# Reading a macro domain's tryptophan ridge, one variant at a time

A tryptophan stands out on this target's surface, with a phenylalanine on one side of it in the sequence and a methionine on the other. The three form a greasy ridge, and charged residues surround it. The target is a macro domain-containing protein from *Pricia* sp., and the binder is a 68-residue minibinder. Every structure and every binding outcome here is computed from models, and none has been tested at the bench.

Target sequence: MAIVKENLWNEVDHPSLYVVTTNAFIKKNGDLVMGAGAAQQAVNGLPTIARECAKVITHGETYGFRIVRRPTDTHRGFGIFQVKRFWMEDADTKLIEISAGSLIAYAINHSGVSIRMNYPGIGNGKLSKEEVAPLIDELANYVTICYY

Starting binder: QGTDVDNPTKEEYELLRKTFKIFVKVMKGEGIYDMNIIRQRFTDIVEATKPSELLKLHEKVVELHRQQ

Folding the sequences together gives this model.
Amino acid sequence: MAIVKENLWNEVDHPSLYVVTTNAFIKKNGDLVMGAGAAQQAVNGLPTIARECAKVITHGETYGFRIVRRPTDTHRGFGIFQVKRFWMEDADTKLIEISAGSLIAYAINHSGVSIRMNYPGIGNGKLSKEEVAPLIDELANYVTICYY
Amino acid sequence: QGTDVDNPTKEEYELLRKTFKIFVKVMKGEGIYDMNIIRQRFTDIVEATKPSELLKLHEKVVELHRQQ
Repeated sequence: MAIVKENLWNEVDHPSLYVVTTNAFIKKNGDLVMGAGAAQQAVNGLPTIARECAKVITHGETYGFRIVRRPTDTHRGFGIFQVKRFWMEDADTKLIEISAGSLIAYAINHSGVSIRMNYPGIGNGKLSKEEVAPLIDELANYVTICYY
Repeated sequence: QGTDVDNPTKEEYELLRKTFKIFVKVMKGEGIYDMNIIRQRFTDIVEATKPSELLKLHEKVVELHRQQ
């Protein structure tokens, strides 16, 4: 797998898993705050996804990689990669490390699944690619990491 | 209509980012240290604030901090 300049949502063969970076904050209406960027693009294509994301993190776990929709031979999977606790906070390098480790563990146990995610922690997360690169170096062996 | 926390403009995001940093200080100065409470209160305030009034919100938060 690699770090590449391409659209996250490019089609790949099943089983496939698309992962977006998120915060952990759930609004009073029960939806995860999705934010701008890749997570908002997911909302546009999957109208219920903000609620589905909230359901996988409402039990007090705020950090890690989480499967929201399982990949199958006929349907794309969807997952979240938590990089920060709140929509107004910067990305946290410790949270990125935790999420990367969790996703590596998933990838090792699901070697037939093609996994794609957006580059974590840049943009509104306020980290530079240089700060993030060492945190995702190992992850890039298992996952296609897309940036724009 | 209030501010959409899911899709703020870049300018709204940057202003709110500055506001939140000061808001945390104000809440702690009032004896509120639970970040989950602070985050929920901030989100509620932003969702109740028109985008055109976000600068006014920022100025209020700055003034509250100054008074402490």

The ridge is the target's Phe86, Trp87 and Met88. Around it lie the target's Lys27, Lys28 and Lys126, which are positive, and its Glu89 and Asp90, which are negative. The binder meets this surface with an early loop and two helices. Its Leu16, Phe20, Phe42 and Val46 cover the ridge, while Asp6, Glu14, Arg17, Arg39 and Asp44 pair with the charges. Each variant below is compared with the baseline, meaning the best design so far.

## D6E + E14V + R39F + D44N

Q: Where does the D6E + E14V + R39F + D44N variant stand relative to the baseline in terms of binding the target?

A: Far behind it, by prediction, so the baseline stays. In the baseline, loop residue Asp6 pairs with the target's Lys27, helix 1's Glu14 with Lys126, and helix 2's Arg39 and Asp44 with Glu89 and Lys28. The variant's modelled pose is too uncertain to show what replaces these contacts. Three of the four mutations remove a charge that had an opposite partner, which may contribute, but the set can't be untangled.

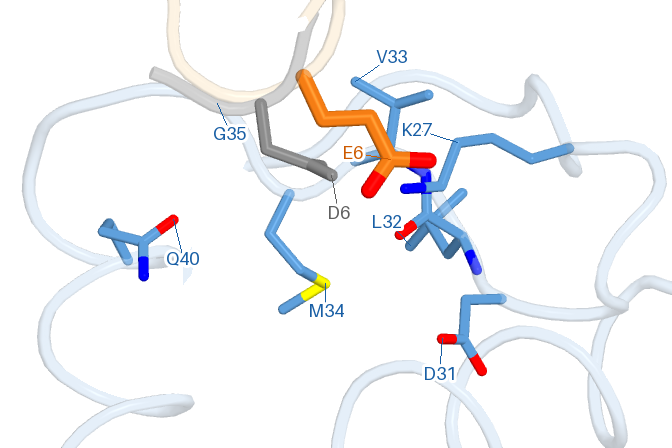
Close-up of D6E laid onto the earlier design's pose, with the old side chain gray, the new one orange and target residues including Lys27, Val33 and Met34 blue. The close-ups each come from a single predicted structure, whose polar contacts are dashed; the text follows the consensus of the predictions, so the two can differ.

## E14Y

Q: Could E14Y weaken the interaction with the target?

A: Yes, the prediction is weaker binding, and Glu14 stays. That helix 1 residue forms a salt bridge with the target's Lys126, whereas Tyr14 finds no lasting partner. On helix 2, the binder's Asp44 also stops packing against Lys28. The likely reason is that tyrosine has no negative charge to offer a lysine.

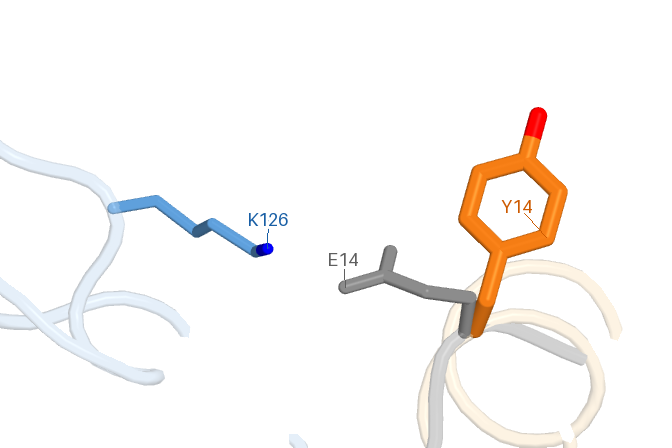
Close-up of E14Y beside the target's Lys126.

## V5I

Q: In terms of binding, is the V5I variant an improvement or a regression over the baseline?

A: An improvement, according to the models, so V5I is carried forward. Val5, in the binder's early loop, packs on the target's Val33 and Trp87. Ile5 keeps both and adds Lys27. Two contacts on helix 2 disappear: Gln40 against Phe25 and Asp44's packing on Lys28. Isoleucine's extra carbon probably helps by covering slightly more nonpolar surface.

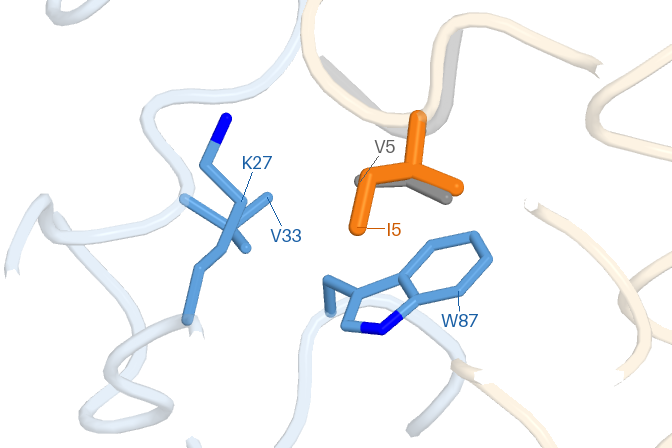
Close-up of V5I with the target's Lys27, Val33 and Trp87.

## E14R + F20R + R39K + F42L

Q: Is this binder improved by E14R + F20R + R39K + F42L?

A: It appears not; predicted binding is far worse, and the baseline holds. Arg14 has no stable contact where Glu14 paired with the target's Lys126. Arg20 still lies against Phe86, Met88 and Glu89, as Phe20 did. Lys39 keeps Phe86 but loses Phe25 and the salt bridge to Glu89, and Leu42 keeps only Met88 of the ridge. Elsewhere, the binder's Tyr13 and Leu16 let go of Met88, and Val46 lets go of Trp87. Placing a positive charge at 14, near a lysine, is one plausible problem among several.

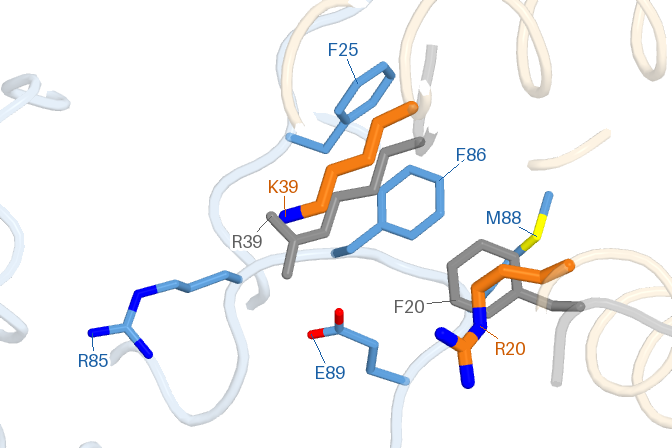
Close-up of R39K and F20R with the target's Phe25, Arg85, Phe86, Met88 and Glu89.

## V46A

Q: Evaluate V46A: better binder, worse binder, or equivalent?

A: Worse binder, by prediction, so Val46 stays. This helix 2 residue packs on the target's Trp87, and Ala46 still does. The contact survives in name, but alanine's smaller side chain presumably covers less of the tryptophan.

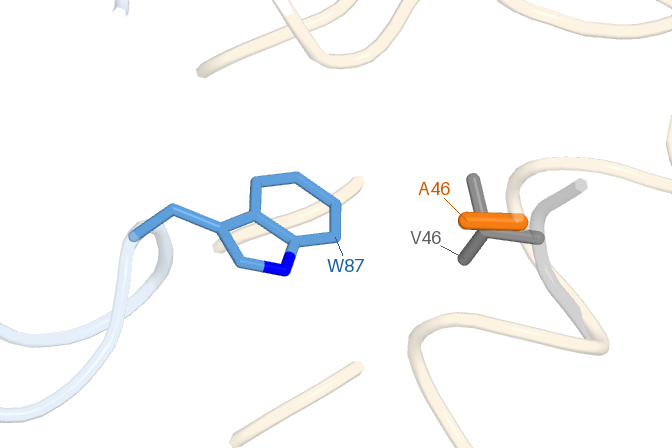
Close-up of V46A against the target's Trp87.

## L16Y + M35L + F42L + E47R

Q: Which direction does the affinity for the target move with L16Y + M35L + F42L + E47R?

A: Sharply downward, the models suggest, and none of the four is kept. In the baseline, Leu16 on helix 1 packs on the target's Trp87 and Met88, and Phe42 on helix 2 covers the whole ridge. Met35 and Glu47 are only marginally in touch, with Glu89 and Lys27. The variant's placement on the target is unreliable, so its new contacts can't be read. Altering two ridge-facing residues together may be costly, though neither is tested alone here.

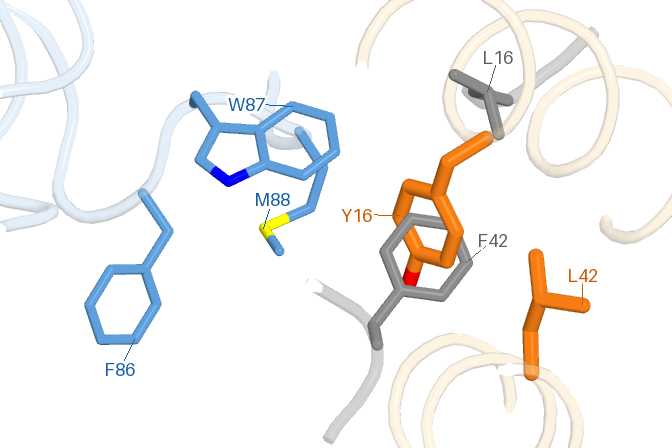
Close-up of L16Y and F42L at the target's Phe86, Trp87 and Met88.

## I5V + L16Y + R39L + E47P

Q: Where does the I5V + L16Y + R39L + E47P variant stand relative to the baseline?

A: Far behind, in the computed ranking, so Ile5 and the rest of the baseline remain. I5V restores the original valine, giving up the side chain that reaches the target's Lys27, Val33 and Trp87. R39L replaces an arginine that packs on Phe25 and Phe86 and pairs with Glu89. Leu16 faces the ridge, and Glu47 is peripheral. No trustworthy pose emerges for the variant. Leucine can't form a salt bridge with Glu89, which may be part of the loss.

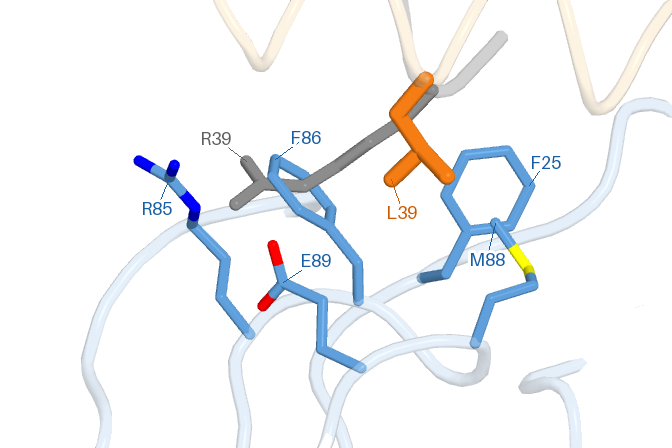
Close-up of R39L with the target's Phe25, Arg85, Phe86, Met88 and Glu89.

## R39H

Q: Could R39H weaken the interaction with the target?

A: Yes, and by a wide margin in the prediction; Arg39 stays. On helix 2, His39 still packs on the target's Phe25 and Phe86, but the salt bridge with Glu89 is gone. The binder's Phe20 also loses its contact with Glu89. The missing link to that acid is the likeliest cause.

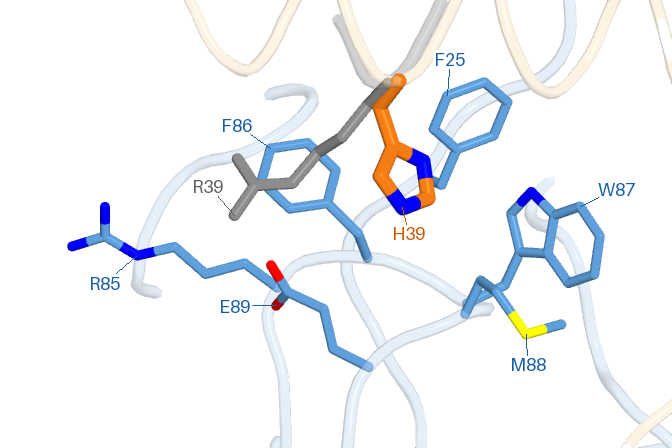
Close-up of R39H among the target's Phe25, Arg85, Phe86, Trp87, Met88 and Glu89.

## R39E

Q: In terms of binding, is the R39E variant an improvement or a regression over the baseline?

A: A regression, and a large one by prediction, so the arginine is retained. Glu39 forms a salt bridge with the target's Arg85 and still packs on Phe86, but it loses Phe25 and now sits near Glu89, a like charge. The binder's Tyr13, Arg17 and Asn36 gain hydrogen bonds, while Tyr13 loses the one to Lys84 and Leu16 comes off Trp87. Repulsion between the two glutamates probably outweighs the gains.

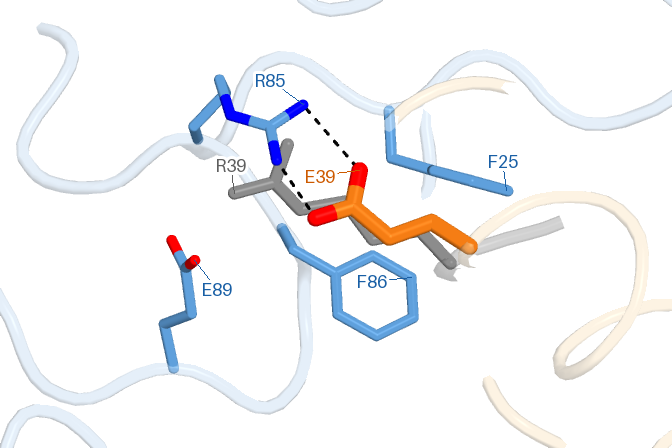
Close-up of R39E with the target's Phe25, Arg85, Phe86 and Glu89.

## E14R + F20I + D44P + E47D

Q: Is this binder improved by E14R + F20I + D44P + E47D?

A: It appears not; the models place it far below the baseline, which is unchanged. The baseline's Glu14 and Asp44 pair with the target's Lys126 and Lys28, Phe20 packs on Phe86, Met88 and Glu89, and Glu47 is barely involved. The variant's contacts can't be read with any confidence. Losing two acids that face lysines is a reasonable suspect, but proline within helix 2 could also disturb the fold.

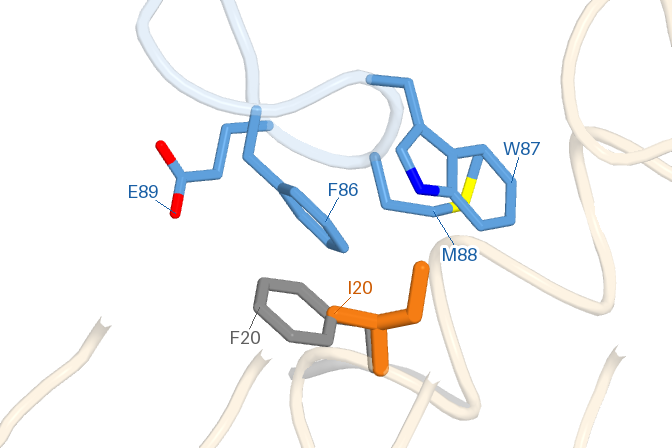
Close-up of F20I laid onto the earlier design's pose, with the target's Phe86, Trp87, Met88 and Glu89.

## E14I

Q: Evaluate E14I: better binder, worse binder, or equivalent?

A: Worse binder, and far worse in the prediction, so Glu14 stays. Ile14 makes no dependable contact where the glutamate held the target's Lys126. The binder's Arg39 gains packing on Arg85, while Gln40 loses Lys28. As with tyrosine here, an uncharged side chain probably can't replace the salt bridge.

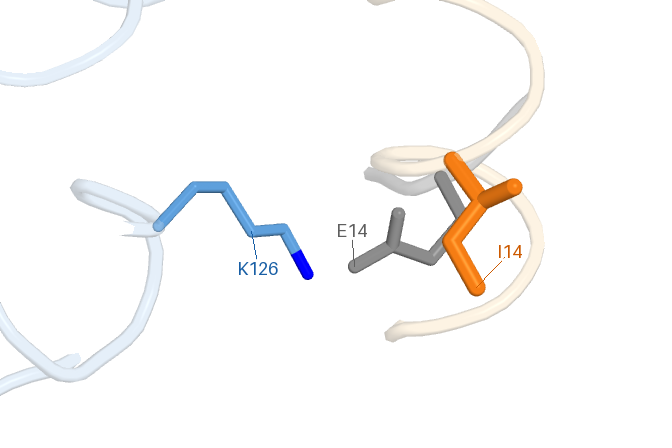
Close-up of E14I beside the target's Lys126.

## F20Y

Q: Which direction does the affinity for the target move with F20Y?

A: Upward, by prediction, and F20Y joins V5I in the baseline. Phe20, on helix 1, packs on the target's Phe86, Met88 and Glu89. Tyr20 keeps all three and adds a hydrogen bond to Glu89, while the binder's Arg39 gains packing on Arg85. Tyrosine likely works because it keeps the aromatic ring and adds a polar group beside an acid.

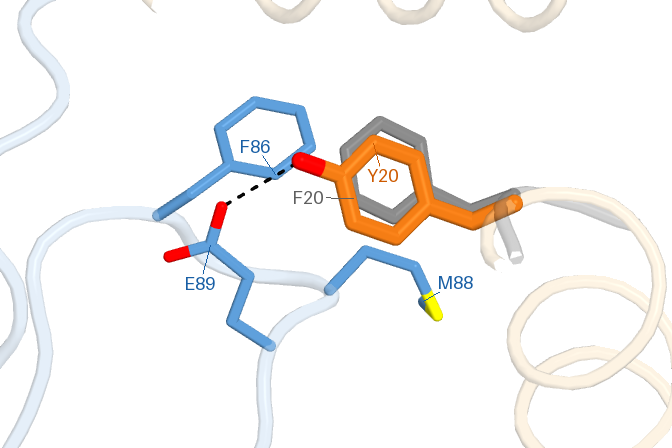
Close-up of F20Y with the target's Phe86, Met88 and Glu89.

## Q1N + R39H + T43N + V46I

Q: Where does the Q1N + R39H + T43N + V46I variant stand relative to the baseline?

A: Far behind it in the models, so all four are dropped. His39 packs on the target's Phe25 and Phe86 and this time hydrogen-bonds to Glu89. Asn43 keeps Thr43's contacts with Phe25 and Trp87, and residue 1 touches nothing before or after. Ile46, however, loses Trp87, and so does the binder's Phe42. Thinner cover over that tryptophan may explain much of the drop, though the mutations came together.

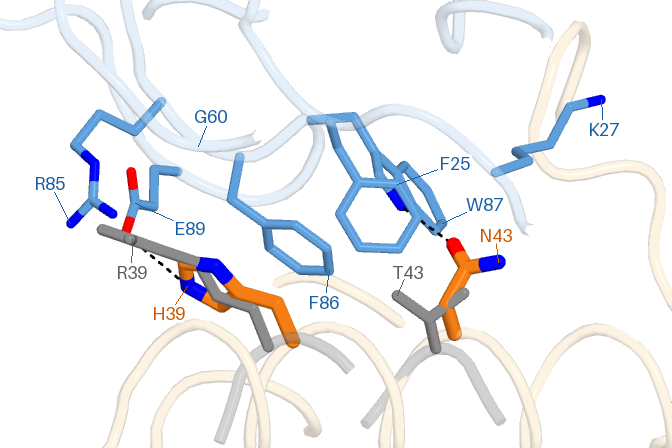
Close-up of R39H and T43N with target residues including Phe25, Phe86, Trp87 and Glu89.

## G2L

Q: Could G2L weaken the interaction with the target?

A: Unlikely; predicted binding stays about the same, and the baseline keeps Gly2. This loop residue has no steady contact with the target, and neither does Leu2, which fits the flat result.

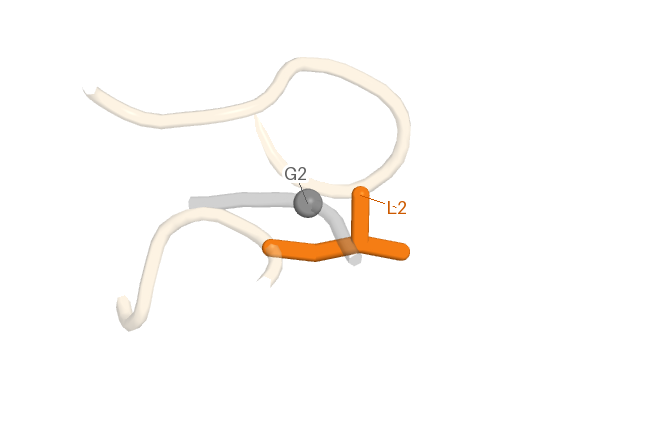
Close-up of G2L, with no target residue near enough to be drawn.

## E14M + L16F + Y20R + F42H

Q: In terms of binding, is the E14M + L16F + Y20R + F42H variant an improvement or a regression over the baseline?

A: A regression, predicted to be large, and the baseline is untouched. It replaces Glu14, the partner of the target's Lys126, along with three residues on the ridge: Leu16, Tyr20 and Phe42. Tyr20 also hydrogen-bonds to Glu89. The model doesn't settle on a pose, so the new contacts are unknown. Putting more polar side chains at 20 and 42 may suit the greasy ridge poorly, but no single mutation can be blamed.

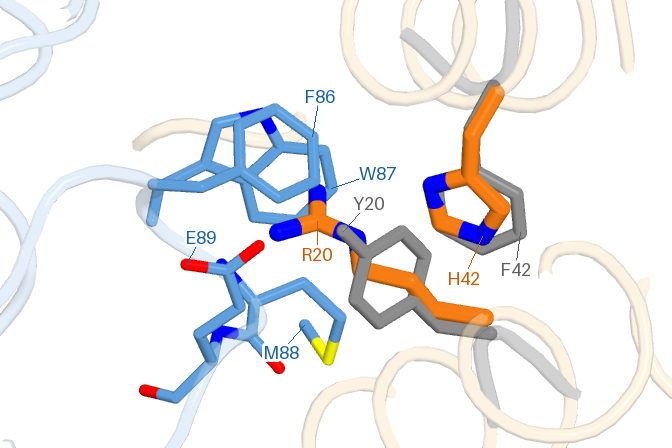
Close-up of Y20R and F42H laid onto the earlier design's pose, with the target's Phe86, Trp87, Met88 and Glu89.

## P8L + E12Q + R39Y + S52G

Q: Is this binder improved by P8L + E12Q + R39Y + S52G?

A: It appears so; the models rank it better, and all four are carried forward. Tyr39 packs on the target's Phe25, Phe86 and Glu89, exchanging Arg39's salt bridge with Glu89 for a hydrogen bond and giving up Arg85. Leu8 comes just within reach of Ala36 and Trp87, while residues 12 and 52 touch nothing. The binder's Asp6 gains a side-chain hydrogen bond to Gly35's backbone, and Leu16 loses Trp87. Tyr39's mix of ring and polar group plausibly helps, but the gain belongs to the set.

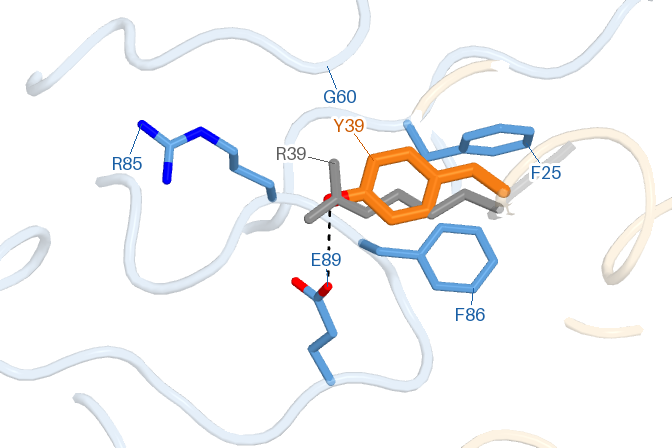
Close-up of R39Y with the target's Phe25, Gly60, Arg85, Phe86 and Glu89.

## The best design

The last variant is the overall best, predicted to bind far better than the starting binder. It carries V5I, P8L, E12Q, F20Y, R39Y and S52G.

Final binder: QGTDIDNLTKEQYELLRKTYKIFVKVMKGEGIYDMNIIYQRFTDIVEATKPGELLKLHEKVVELHRQQ

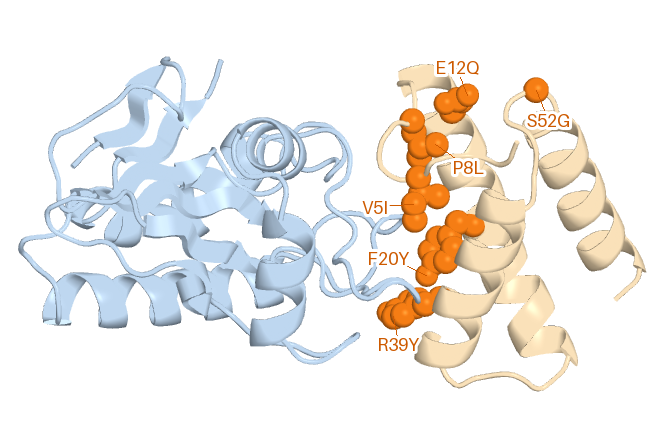
The whole final complex, with the target pale blue, the binder pale orange and the side chains that differ from the start shown as orange spheres.

## What this target wants from a binder

The predictions favor a binder that covers the target's Phe86–Trp87–Met88 ridge and answers the charges around it. At binder position 5, they prefer isoleucine to valine. Position 20 wants an aromatic ring, and tyrosine, which also reaches Glu89, does better than phenylalanine. Position 46 wants valine: alanine is worse, and isoleucine fails only as part of a set. Leucine at 16 and phenylalanine at 42 look worth keeping, although their replacements were only ever tried in groups.

Position 14 gives the clearest charge lesson. Glutamate suits Lys126, while tyrosine and isoleucine each do worse alone, and every set that replaces it falls far behind. Aspartates at 6 and 44 look useful opposite Lys27 and Lys28, with less certainty.

Position 39 needs to pack on Phe25 and Phe86 while also engaging Glu89. Arginine does this, and so does tyrosine within its successful set. Histidine and glutamate are each much worse alone. Avoid a negative charge beside Glu89, a positive or uncharged residue facing Lys126, and changes that uncover Trp87. Position 2, which lies away from the contacts, appears free to vary, at least to leucine.